User: The target is a DRTGG domain-containing protein from an unclassified Spirochaetota bacterium, possibly just one domain of it.

Target sequence: MKISEAIQILNAEVHNAEKEQLDAEIKTARASDLMSEILASTEVPDMLLTGLTNAQVIRLASIFGIKAITIVRGKEVDPKIFLLAKEEKIVIMTTKYSLFTSCGKLYEKGINGEIINAPKPR

Starting nanobody: QVQLVESGGGLVQAGGSLRLSCAASGFTSSKSVRYWYRQAPGKEREWVAAILTADGFTEYADSVKGRFTISRDNAKNTVYLQMNSLKPEDTAVYYCYVRTRGSYWGQGTQVTVSA

This is the structural model for those sequences.
Amino acid sequence: MKISEAIQILNAEVHNAEKEQLDAEIKTARASDLMSEILASTEVPDMLLTGLTNAQVIRLASIFGIKAITIVRGKEVDPKIFLLAKEEKIVIMTTKYSLFTSCGKLYEKGINGEIINAPKPR
Amino acid sequence: QVQLVESGGGLVQAGGSLRLSCAASGFTSSKSVRYWYRQAPGKEREWVAAILTADGFTEYADSVKGRFTISRDNAKNTVYLQMNSLKPEDTAVYYCYVRTRGSYWGQGTQVTVSA
């Protein structure tokens, strides 16, 4: 689905996104509230759903090539985080839905989850 | 062209300390994650620690938290693993690993902790 479609499904507020970013396709998502799980992942989702609001999440998403981040539970987010996401070319959205509900809504529309694995040796 | 060179491994008694180094060459990165992994004989390779080079943010596996410290020296393009209070179960080959636009593994350095 397009990121624009995910925004509608999640009734999300979008922050600092370019039009062409909203047309980007997402097929996979991962949900995590643990930095250690995100860091250890060998597979890169198109979208990350999280309750984390720190700058490290944005920087990791940029390094890993994650296209979009959904902040759940209606959390207040420092405007500097939105600015950083714009700089790193990551679509960031906020939803009032819980993490479980957000994942469920995307899953029923055909988004797949991936199992977290350690990075593989070459 | 990209190379990662681990050093500082060796034999140490339980309760002792070692400091590992991973010098990088062939690239300069302002945006990377630097990792230490380890692999004991007959076991899967496991994550030990990570550092985000931009701001020095660190994370650790539960098994080493409080005993190991990852750090960086961006001027030398080098990361370190300070290993304190070493246990026989810390015996493994330790690998450095880099995520940037690419992914790169070092060749590993042996750490052996005797009882």
């Amino acid at each position: 689905m397009k990121i624009s479609e995910a925004i509608q499904i999640l009734n999300a507020e979008v922050h600092n996104a370019e039009k062409e970013q909203l047309d980007a396709e997402i097929k996979t998502a991962r949900a995590s509230d643990l930095m250690s799980e995100i860091l250890a992942s060998t597979e890169v989702p198109d979208m990350l759903l999280t309750g984390l609001t720190n700058a490290q999440v944005i920087r990791l998403a940029s390094i890993f090539g994650i296209k979009a981040i959904t902040i759940v539970r209606g959390k207040e987010v420092d405007p500097k985080i939105f600015l950083l996401a714009k700089e790193e070319k990551i679509v960031i959205m906020t939803t009032k839905y819980s993490l479980f509900t957000s994942c469920g809504k995307l899953y029923e529309k055909g988004i797949n989850g991936e199992i977290i694995n350690a990075p593989k040796p070459r | 062209q990209v190379q990662l060179v681990e050093s500082g491994g060796g034999l140490v008694q339980a309760g002792g300390s070692l400091r590992l180094s991973c010098a990088a060459s062939g690239f300069t990165s302002s945006k990377s994650v630097r990792y230490w992994y380890r692999q004991a004989p007959g076991k899967e390779r496991e994550w030990v620690a990570a550092i985000l080079t931009a701001d020095g943010f660190t994370e650790y596996a539960d098994s080493v938290k409080g005993r190991f410290t990852i750090s960086r020296d961006n001027a030398k393009n080098t990361v370190y693993l300070q290993m304190n209070s070493l246990k026989p179960e810390d015996t493994a080959v330790y690998y450095c690993y880099v995520r940037t636009r690419g992914s790169y593994w070092g060749q590993g350095t042996q750490v052996t902790v005797s009882a």

What is the site like?

Expert: It is largely helical, with the target's hydrophobic Met35, Leu39, Leu60, Ile63 and Phe64, polar Gln56 and charged Arg59, plus loops carrying Thr42, Pro119 and Pro121. Numbering is sequential along each chain, not by an antibody scheme. All structures and effects on binding are computed predictions, not measurements.

User: Each trial mutates the best nanobody so far, the reference. What about A50R/Y97R/R99A? Ala50 touches target Leu39, Arg99 touches target Phe64, and Tyr97 has no steady partner.

Expert: The trio is expected to hurt. Arg97 hydrogen-bonds to the target's Ser41 backbone, but the pose shifts and binder Asp55 loses its bonds to target Gln56 and Arg59, a likely cost.

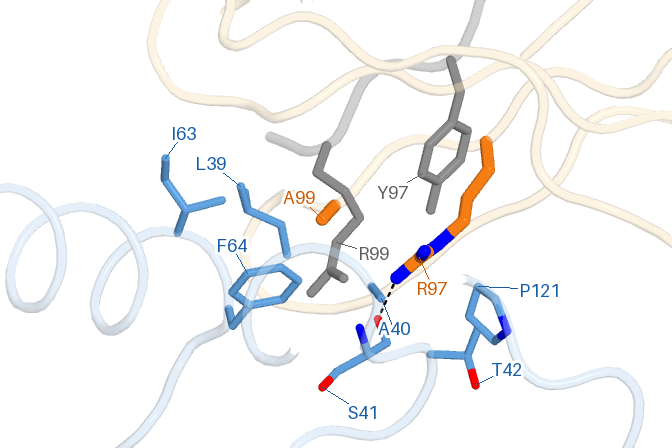
R99A and Y97R near target Ser41, Thr42 and Phe64, with old side chains gray, new ones orange and target residues blue. These views use one predicted model apiece and draw its polar contacts as dashes; the discussion ignores those that don't recur across predictions.

User: In S32W/R99I/T100I, Ser32 and Thr100 only graze target Ile63, while Arg99 meets target Phe64.

Expert: This is predicted to be very harmful. No reliable pose emerges, so contacts cannot explain it.

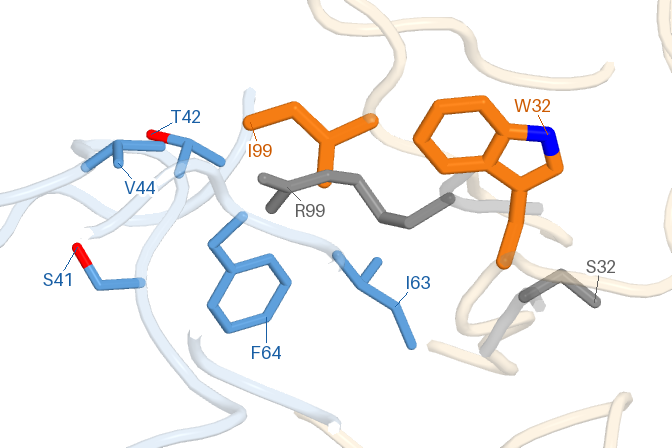
R99I and S32W with target Ile63 and Phe64.

User: And L52F/R99Q? Leu52 in CDR2 rests against target Gln56 and Arg59, and Arg99 in CDR3 against target Phe64.

Expert: Together they are expected to hurt. Phe52 reaches target Leu39, Leu60 and Ile63, and Gln99 still meets Phe64, so the contacts offer no clear reason.

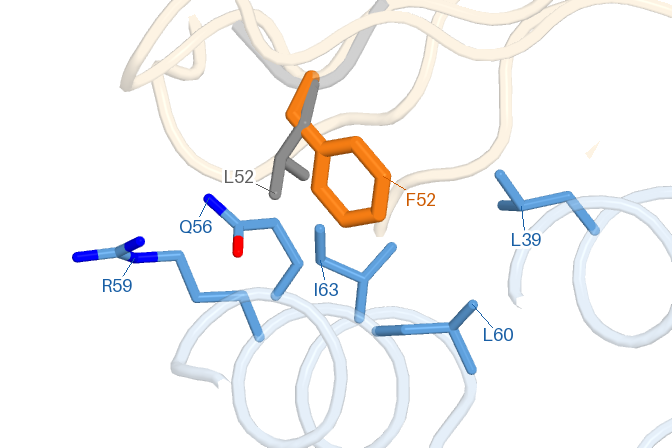
L52F with target Leu39, Arg59, Leu60 and Ile63.

User: K31W/L52F/E59L changes Leu52 along with Lys31, salt-bridged to target Glu88, and Glu59, which touches target Met35 and Leu39.

Expert: It is predicted to be very harmful. Trp31 lies against target Arg59, but the Glu88 salt bridge disappears, as does binder Asp55's bridge to Arg59. Losing those charge pairs may be responsible.

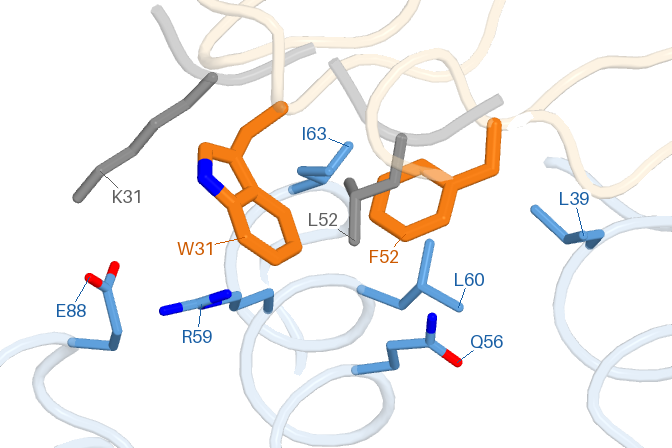
L52F and K31W with target Arg59, Leu60, Ile63 and Glu88.

User: What of F57Y/S103K? Phe57 contacts target Met35 and Gln56; Ser103 has no steady partner.

Expert: The pair is expected to help and becomes the reference. Tyr57 keeps the ring's contacts, while Lys103 hydrogen-bonds to the target's Thr42 backbone, perhaps thanks to its longer reach. Either could be responsible.

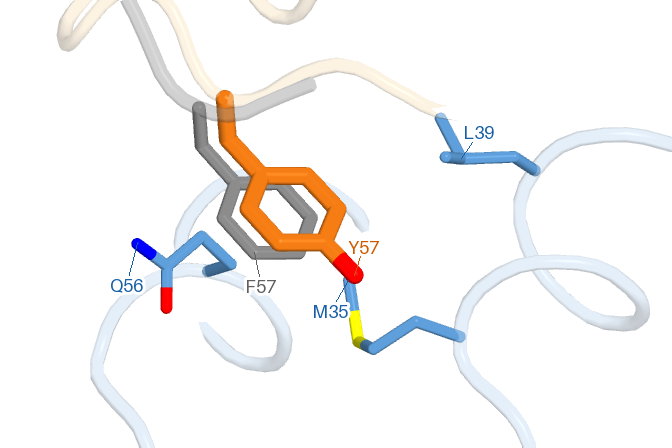
F57Y with target Met35 and Gln56.

User: In Y35M/E59L/R101Q, Tyr35 touches target Leu39 and hydrogen-bonds to its backbone, Glu59 meets target Ser36 and Leu39, and Arg101 bonds to the target's Ser62 backbone.

Expert: These are expected to hurt badly. Binder Met35 and Leu59 still touch target Leu39, but both backbone bonds vanish and binder Tyr57 leaves target Met35, plausibly loosening the fit.

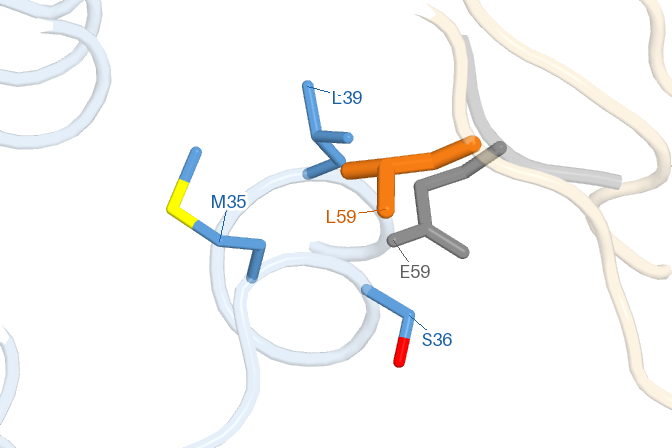
E59L with target Met35, Ser36 and Leu39.

User: How about V33I/L52F/T100S? Val33 in CDR1 touches target Leu39 and Ile63, Leu52 meets target Gln56, Arg59 and Leu60, and Thr100 grazes target Ile63.

Expert: This set is predicted to be helpful and is carried forward. Ile33 adds target Leu60, Phe52 adds target Met35 and Leu39, and binder Arg99 bonds to the target's Phe64 backbone, though Lys103's bond goes. The larger side chains probably fill the hydrophobic patch better. Phe52 also appeared in losing trials, so context seems to matter.

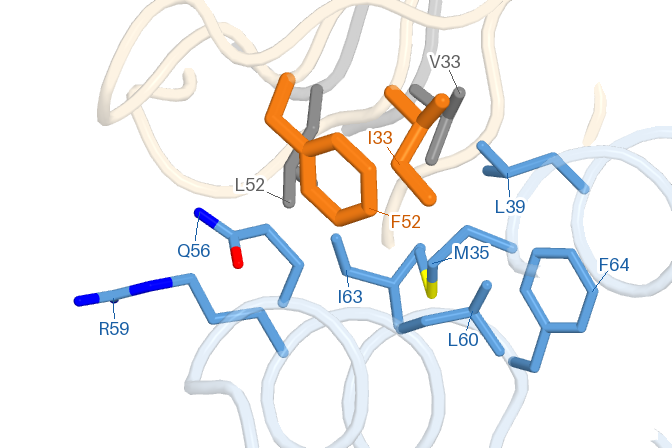
L52F and V33I with target Met35, Leu39, Leu60 and Ile63.

User: Y35V/F52S/R99I replaces that Phe52, plus Tyr35 and Arg99, which bond to the target backbone at Leu39 and Phe64.

Expert: It is predicted to be very harmful, and no dependable pose forms. Removing both rings and the arginine may leave too little to hold the interface.

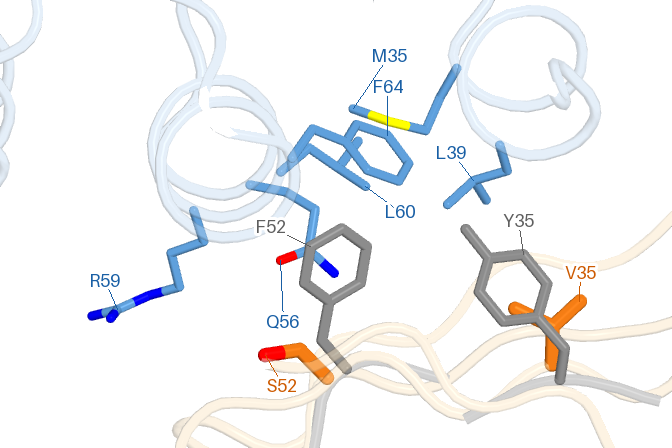
F52S and Y35V with target Met35, Leu39 and Leu60.

User: And S32A/I33P/Y35L? Ser32 brushes target Ile63, Ile33 spans target Leu39, Leu60 and Ile63, and Tyr35 bonds to target Leu39.

Expert: They are expected to hurt greatly. Pro33 retains only Ile63, and Leu35 scarcely reaches Leu39. Hydrophobic coverage shrinks, and proline may also distort the binder's backbone.

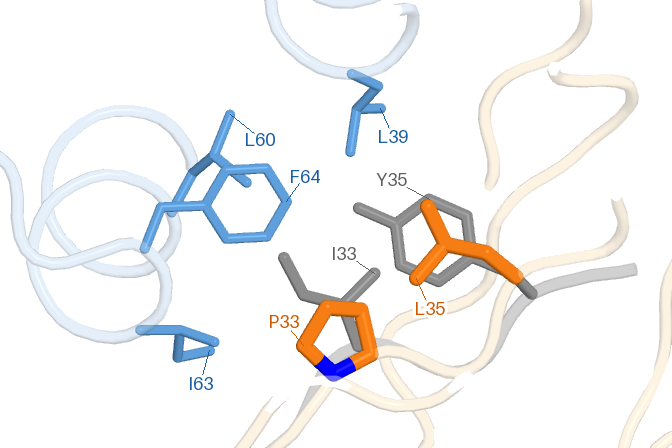
I33P and Y35L with target Leu39, Leu60 and Ile63.

User: In A50M/Y57R, Ala50 sits against target Leu39, and Tyr57 against target Met35 and Gln56.

Expert: The pair is predicted to be very harmful. With no trustworthy pose, crowding at binder position 50 and the lost ring at 57 are only guesses.

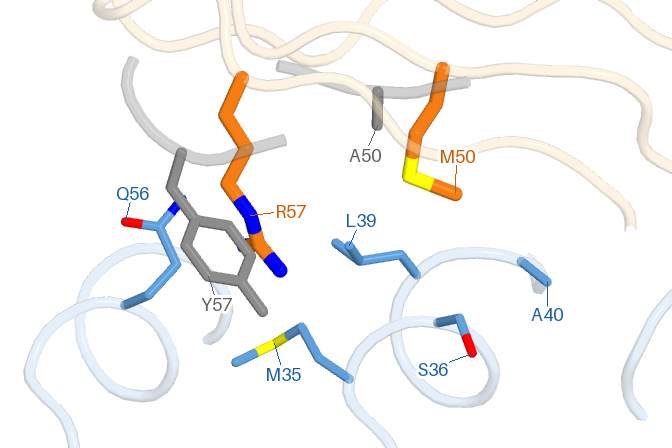
Y57R and A50M with target Met35, Leu39 and Gln56.

User: What about Y35M/T53S/A54I? Tyr35 bonds to target Leu39's backbone, while Thr53 and Ala54 have no steady partners.

Expert: This combination is expected to help and becomes the reference. Binder Met35 gives up the bond but meets target Phe64, as does Ile33, and Ile54 brushes target Arg59. Better coverage of Phe64 may explain it; the earlier losing set with Y35M did not gain that contact.

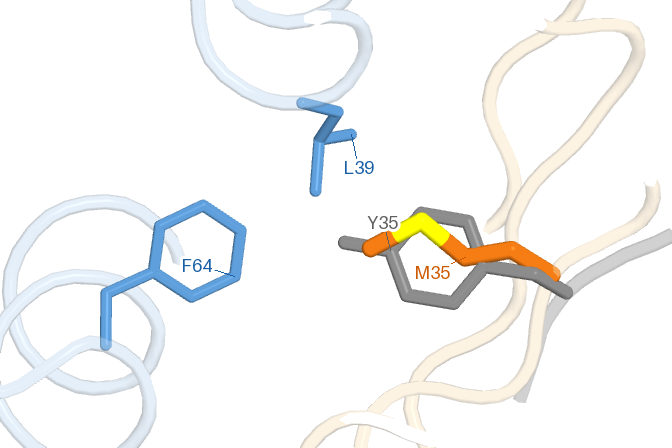
Y35M with target Leu39 and Phe64.

User: I33V/I54A/Y57F restores starting residues. Ile33 covers target Leu39, Leu60, Ile63 and Phe64, Ile54 brushes target Arg59, and Tyr57 meets target Met35 and Gln56.

Expert: Reverting is expected to hurt. Phe57 keeps its partners, but Ala54 has none and Val33 holds only Ile63, suggesting that isoleucine's extra carbon matters there.

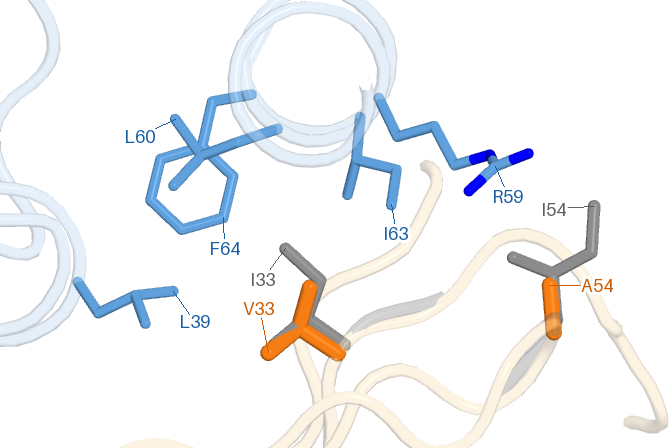
I33V and I54A with target Leu39, Arg59, Ile63 and Phe64.

User: And D55Y/S100F? Asp55 hydrogen-bonds to target Gln56 and salt-bridges to target Arg59; Ser100 grazes target Ile63.

Expert: This is predicted to be harmful. Tyr55 merely leans on Arg59, Phe100 finds no partner, and binder Phe52 loses target Met35 and Gln56. A neutral ring probably cannot replace the charge pair.

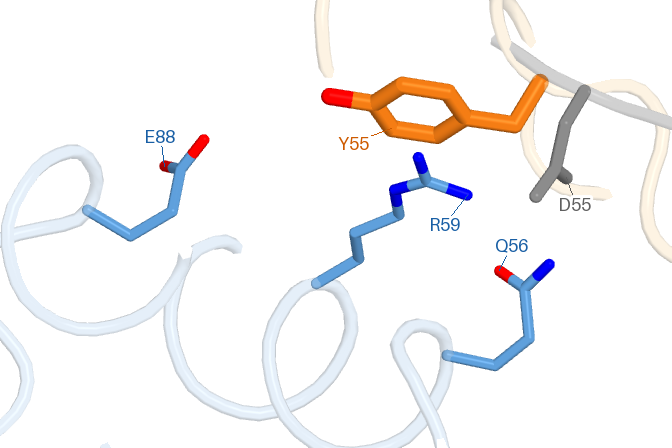
D55Y with target Gln56 and Arg59.

User: In Y57H/K103I, Tyr57 touches target Met35 and Gln56, and Lys103 now just skims target Thr42.

Expert: The change is expected to hurt. Ile103 has no steady contact, and His57 keeps only Gln56, perhaps being too small and polar to cover the methionine.

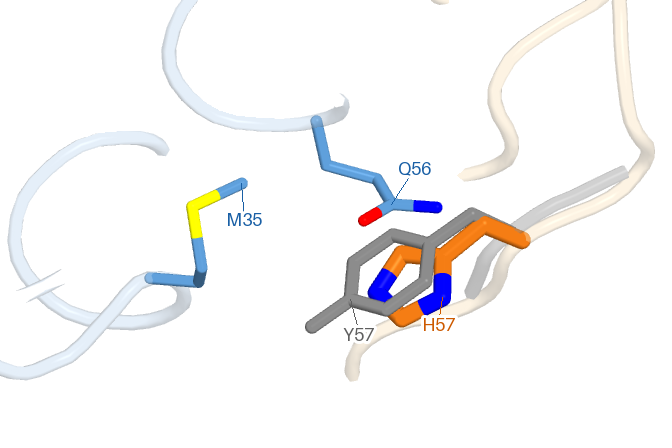
Y57H with target Met35 and Gln56.

User: What of F52Y/Y57S? Both rings contact target Met35 and Gln56, and Phe52 also covers target Leu39, Arg59 and Leu60.

Expert: They are expected to hurt severely. Ser57 hydrogen-bonds to Gln56, but Tyr52 keeps only Gln56 and Arg59. Both positions abandon their hydrophobic partners, which likely outweighs the new bond.

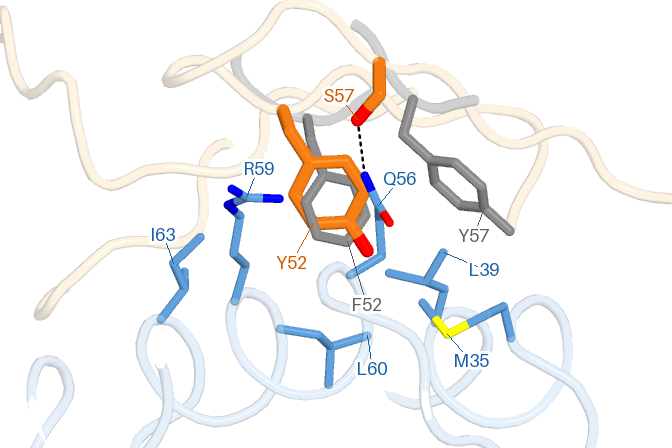
F52Y and Y57S with target Met35, Leu39, Gln56 and Leu60.

User: I33L/D55Y/Y97E alters Ile33 on the hydrophobic patch, Asp55 beside target Gln56 and Arg59, and Tyr97, now touching target Thr42.

Expert: The set is predicted to be very harmful. Leu33 misses target Leu60, Tyr55 lacks the polar bonds, Glu97 leaves Thr42, and binder Met35 loses target Phe64. These losses probably add up.

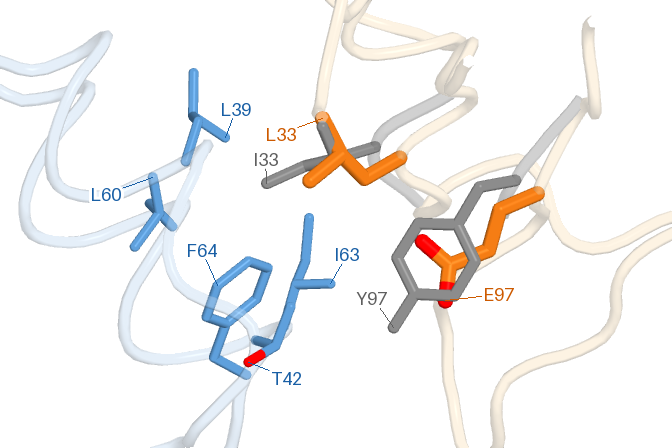
I33L and Y97E with target Thr42, Leu60 and Phe64.

User: And S32I/D55I? Ser32 brushes target Ile63, and Asp55 bonds to target Gln56 and Arg59.

Expert: This pair is expected to hurt. Ile32 adds no contact and Ile55 only skims its neighbors, again suggesting that this polar spot prefers an acid.

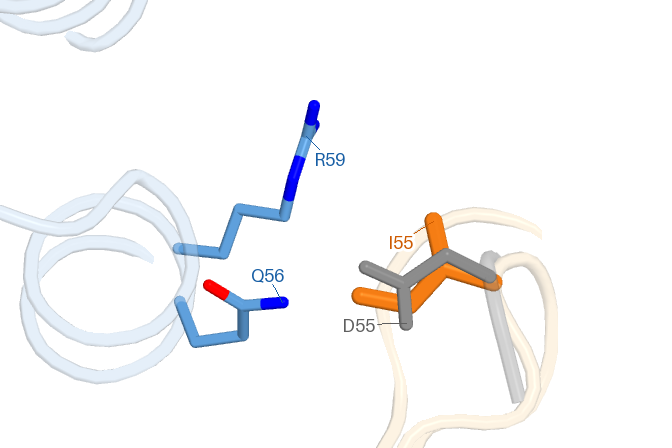
D55I with target Gln56 and Arg59.

User: In I33T/A50F/Y97Q, Ile33 spans the hydrophobic patch, Ala50 meets target Leu39, and Tyr97 meets target Thr42.

Expert: They are predicted to be very harmful. Phe50 reaches target Leu60, but Thr33 keeps only target Ile63, Gln97 loses its partner, and binder Phe52 leaves target Met35 and Leu39. The added ring may displace Phe52, while threonine suits the patch poorly.

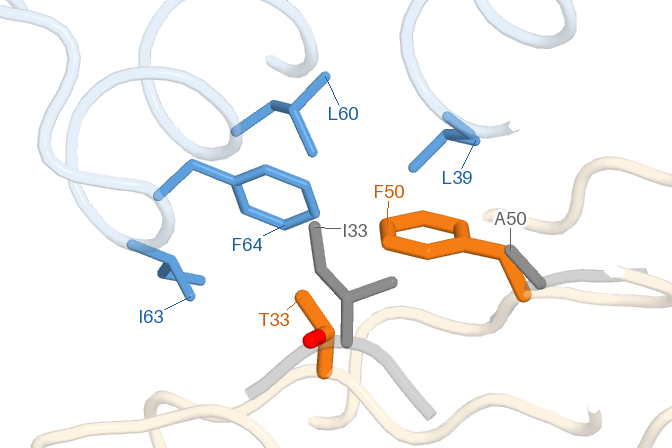
I33T and A50F with target Leu39, Leu60 and Ile63.

User: How about D55E/E59V/S100T? Asp55 bonds to target Gln56 and Arg59, Glu59 touches target Met35 and Leu39, and Ser100 grazes target Ile63.

Expert: These are expected to hurt. Glu55 preserves both bonds and Val59 adds target Ser36, but binder Ala50 loses target Leu39 and Tyr57 loses target Met35. Disturbed packing may be the cause.

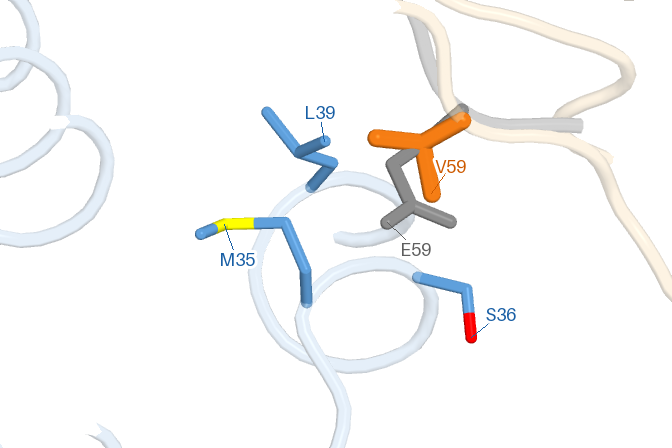
E59V with target Met35, Ser36 and Leu39.

User: Which design is best overall?

Expert: The one carrying V33I/Y35M/L52F/T53S/A54I/F57Y/T100S/S103K. Its modelled interface is confident, and it is predicted to bind far better than the start.

Final nanobody: QVQLVESGGGLVQAGGSLRLSCAASGFTSSKSIRMWYRQAPGKEREWVAAIFSIDGYTEYADSVKGRFTISRDNAKNTVYLQMNSLKPEDTAVYYCYVRSRGKYWGQGTQVTVSA

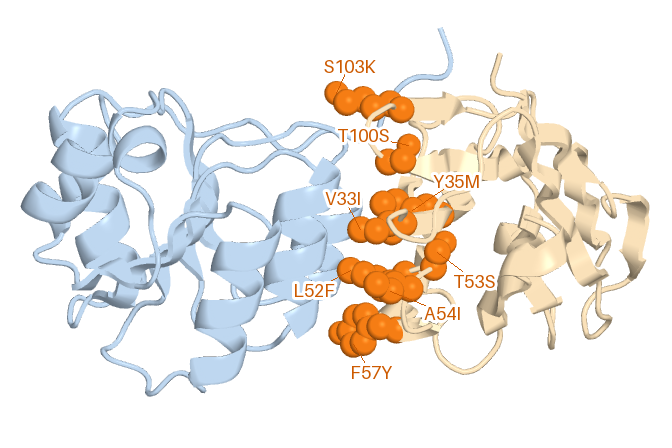
The whole final complex, target pale blue and binder pale orange, with side chains that differ from the start as orange spheres.

User: What does this target want from a binder?

Expert: The predictions favor close hydrophobic coverage of target Met35, Leu39, Leu60, Ile63 and Phe64. On the binder, that means isoleucine at 33, methionine at 35, phenylalanine at 52 and tyrosine at 57, with a small alanine at 50.

Around that core, they favor keeping binder Asp55 for target Gln56 and Arg59, Glu59 beside target Met35, Tyr97 for target Thr42, and Arg99 for target Phe64 and its backbone. Framework Tyr37, Arg45 and Trp47 complete the interface.

They disfavor smaller or polar residues at binder position 33, polar ones at 52, bulk at 50, losing the six-membered ring at 57, and removing the charge at 55. Because mutations always came in groups, each preference is an inference.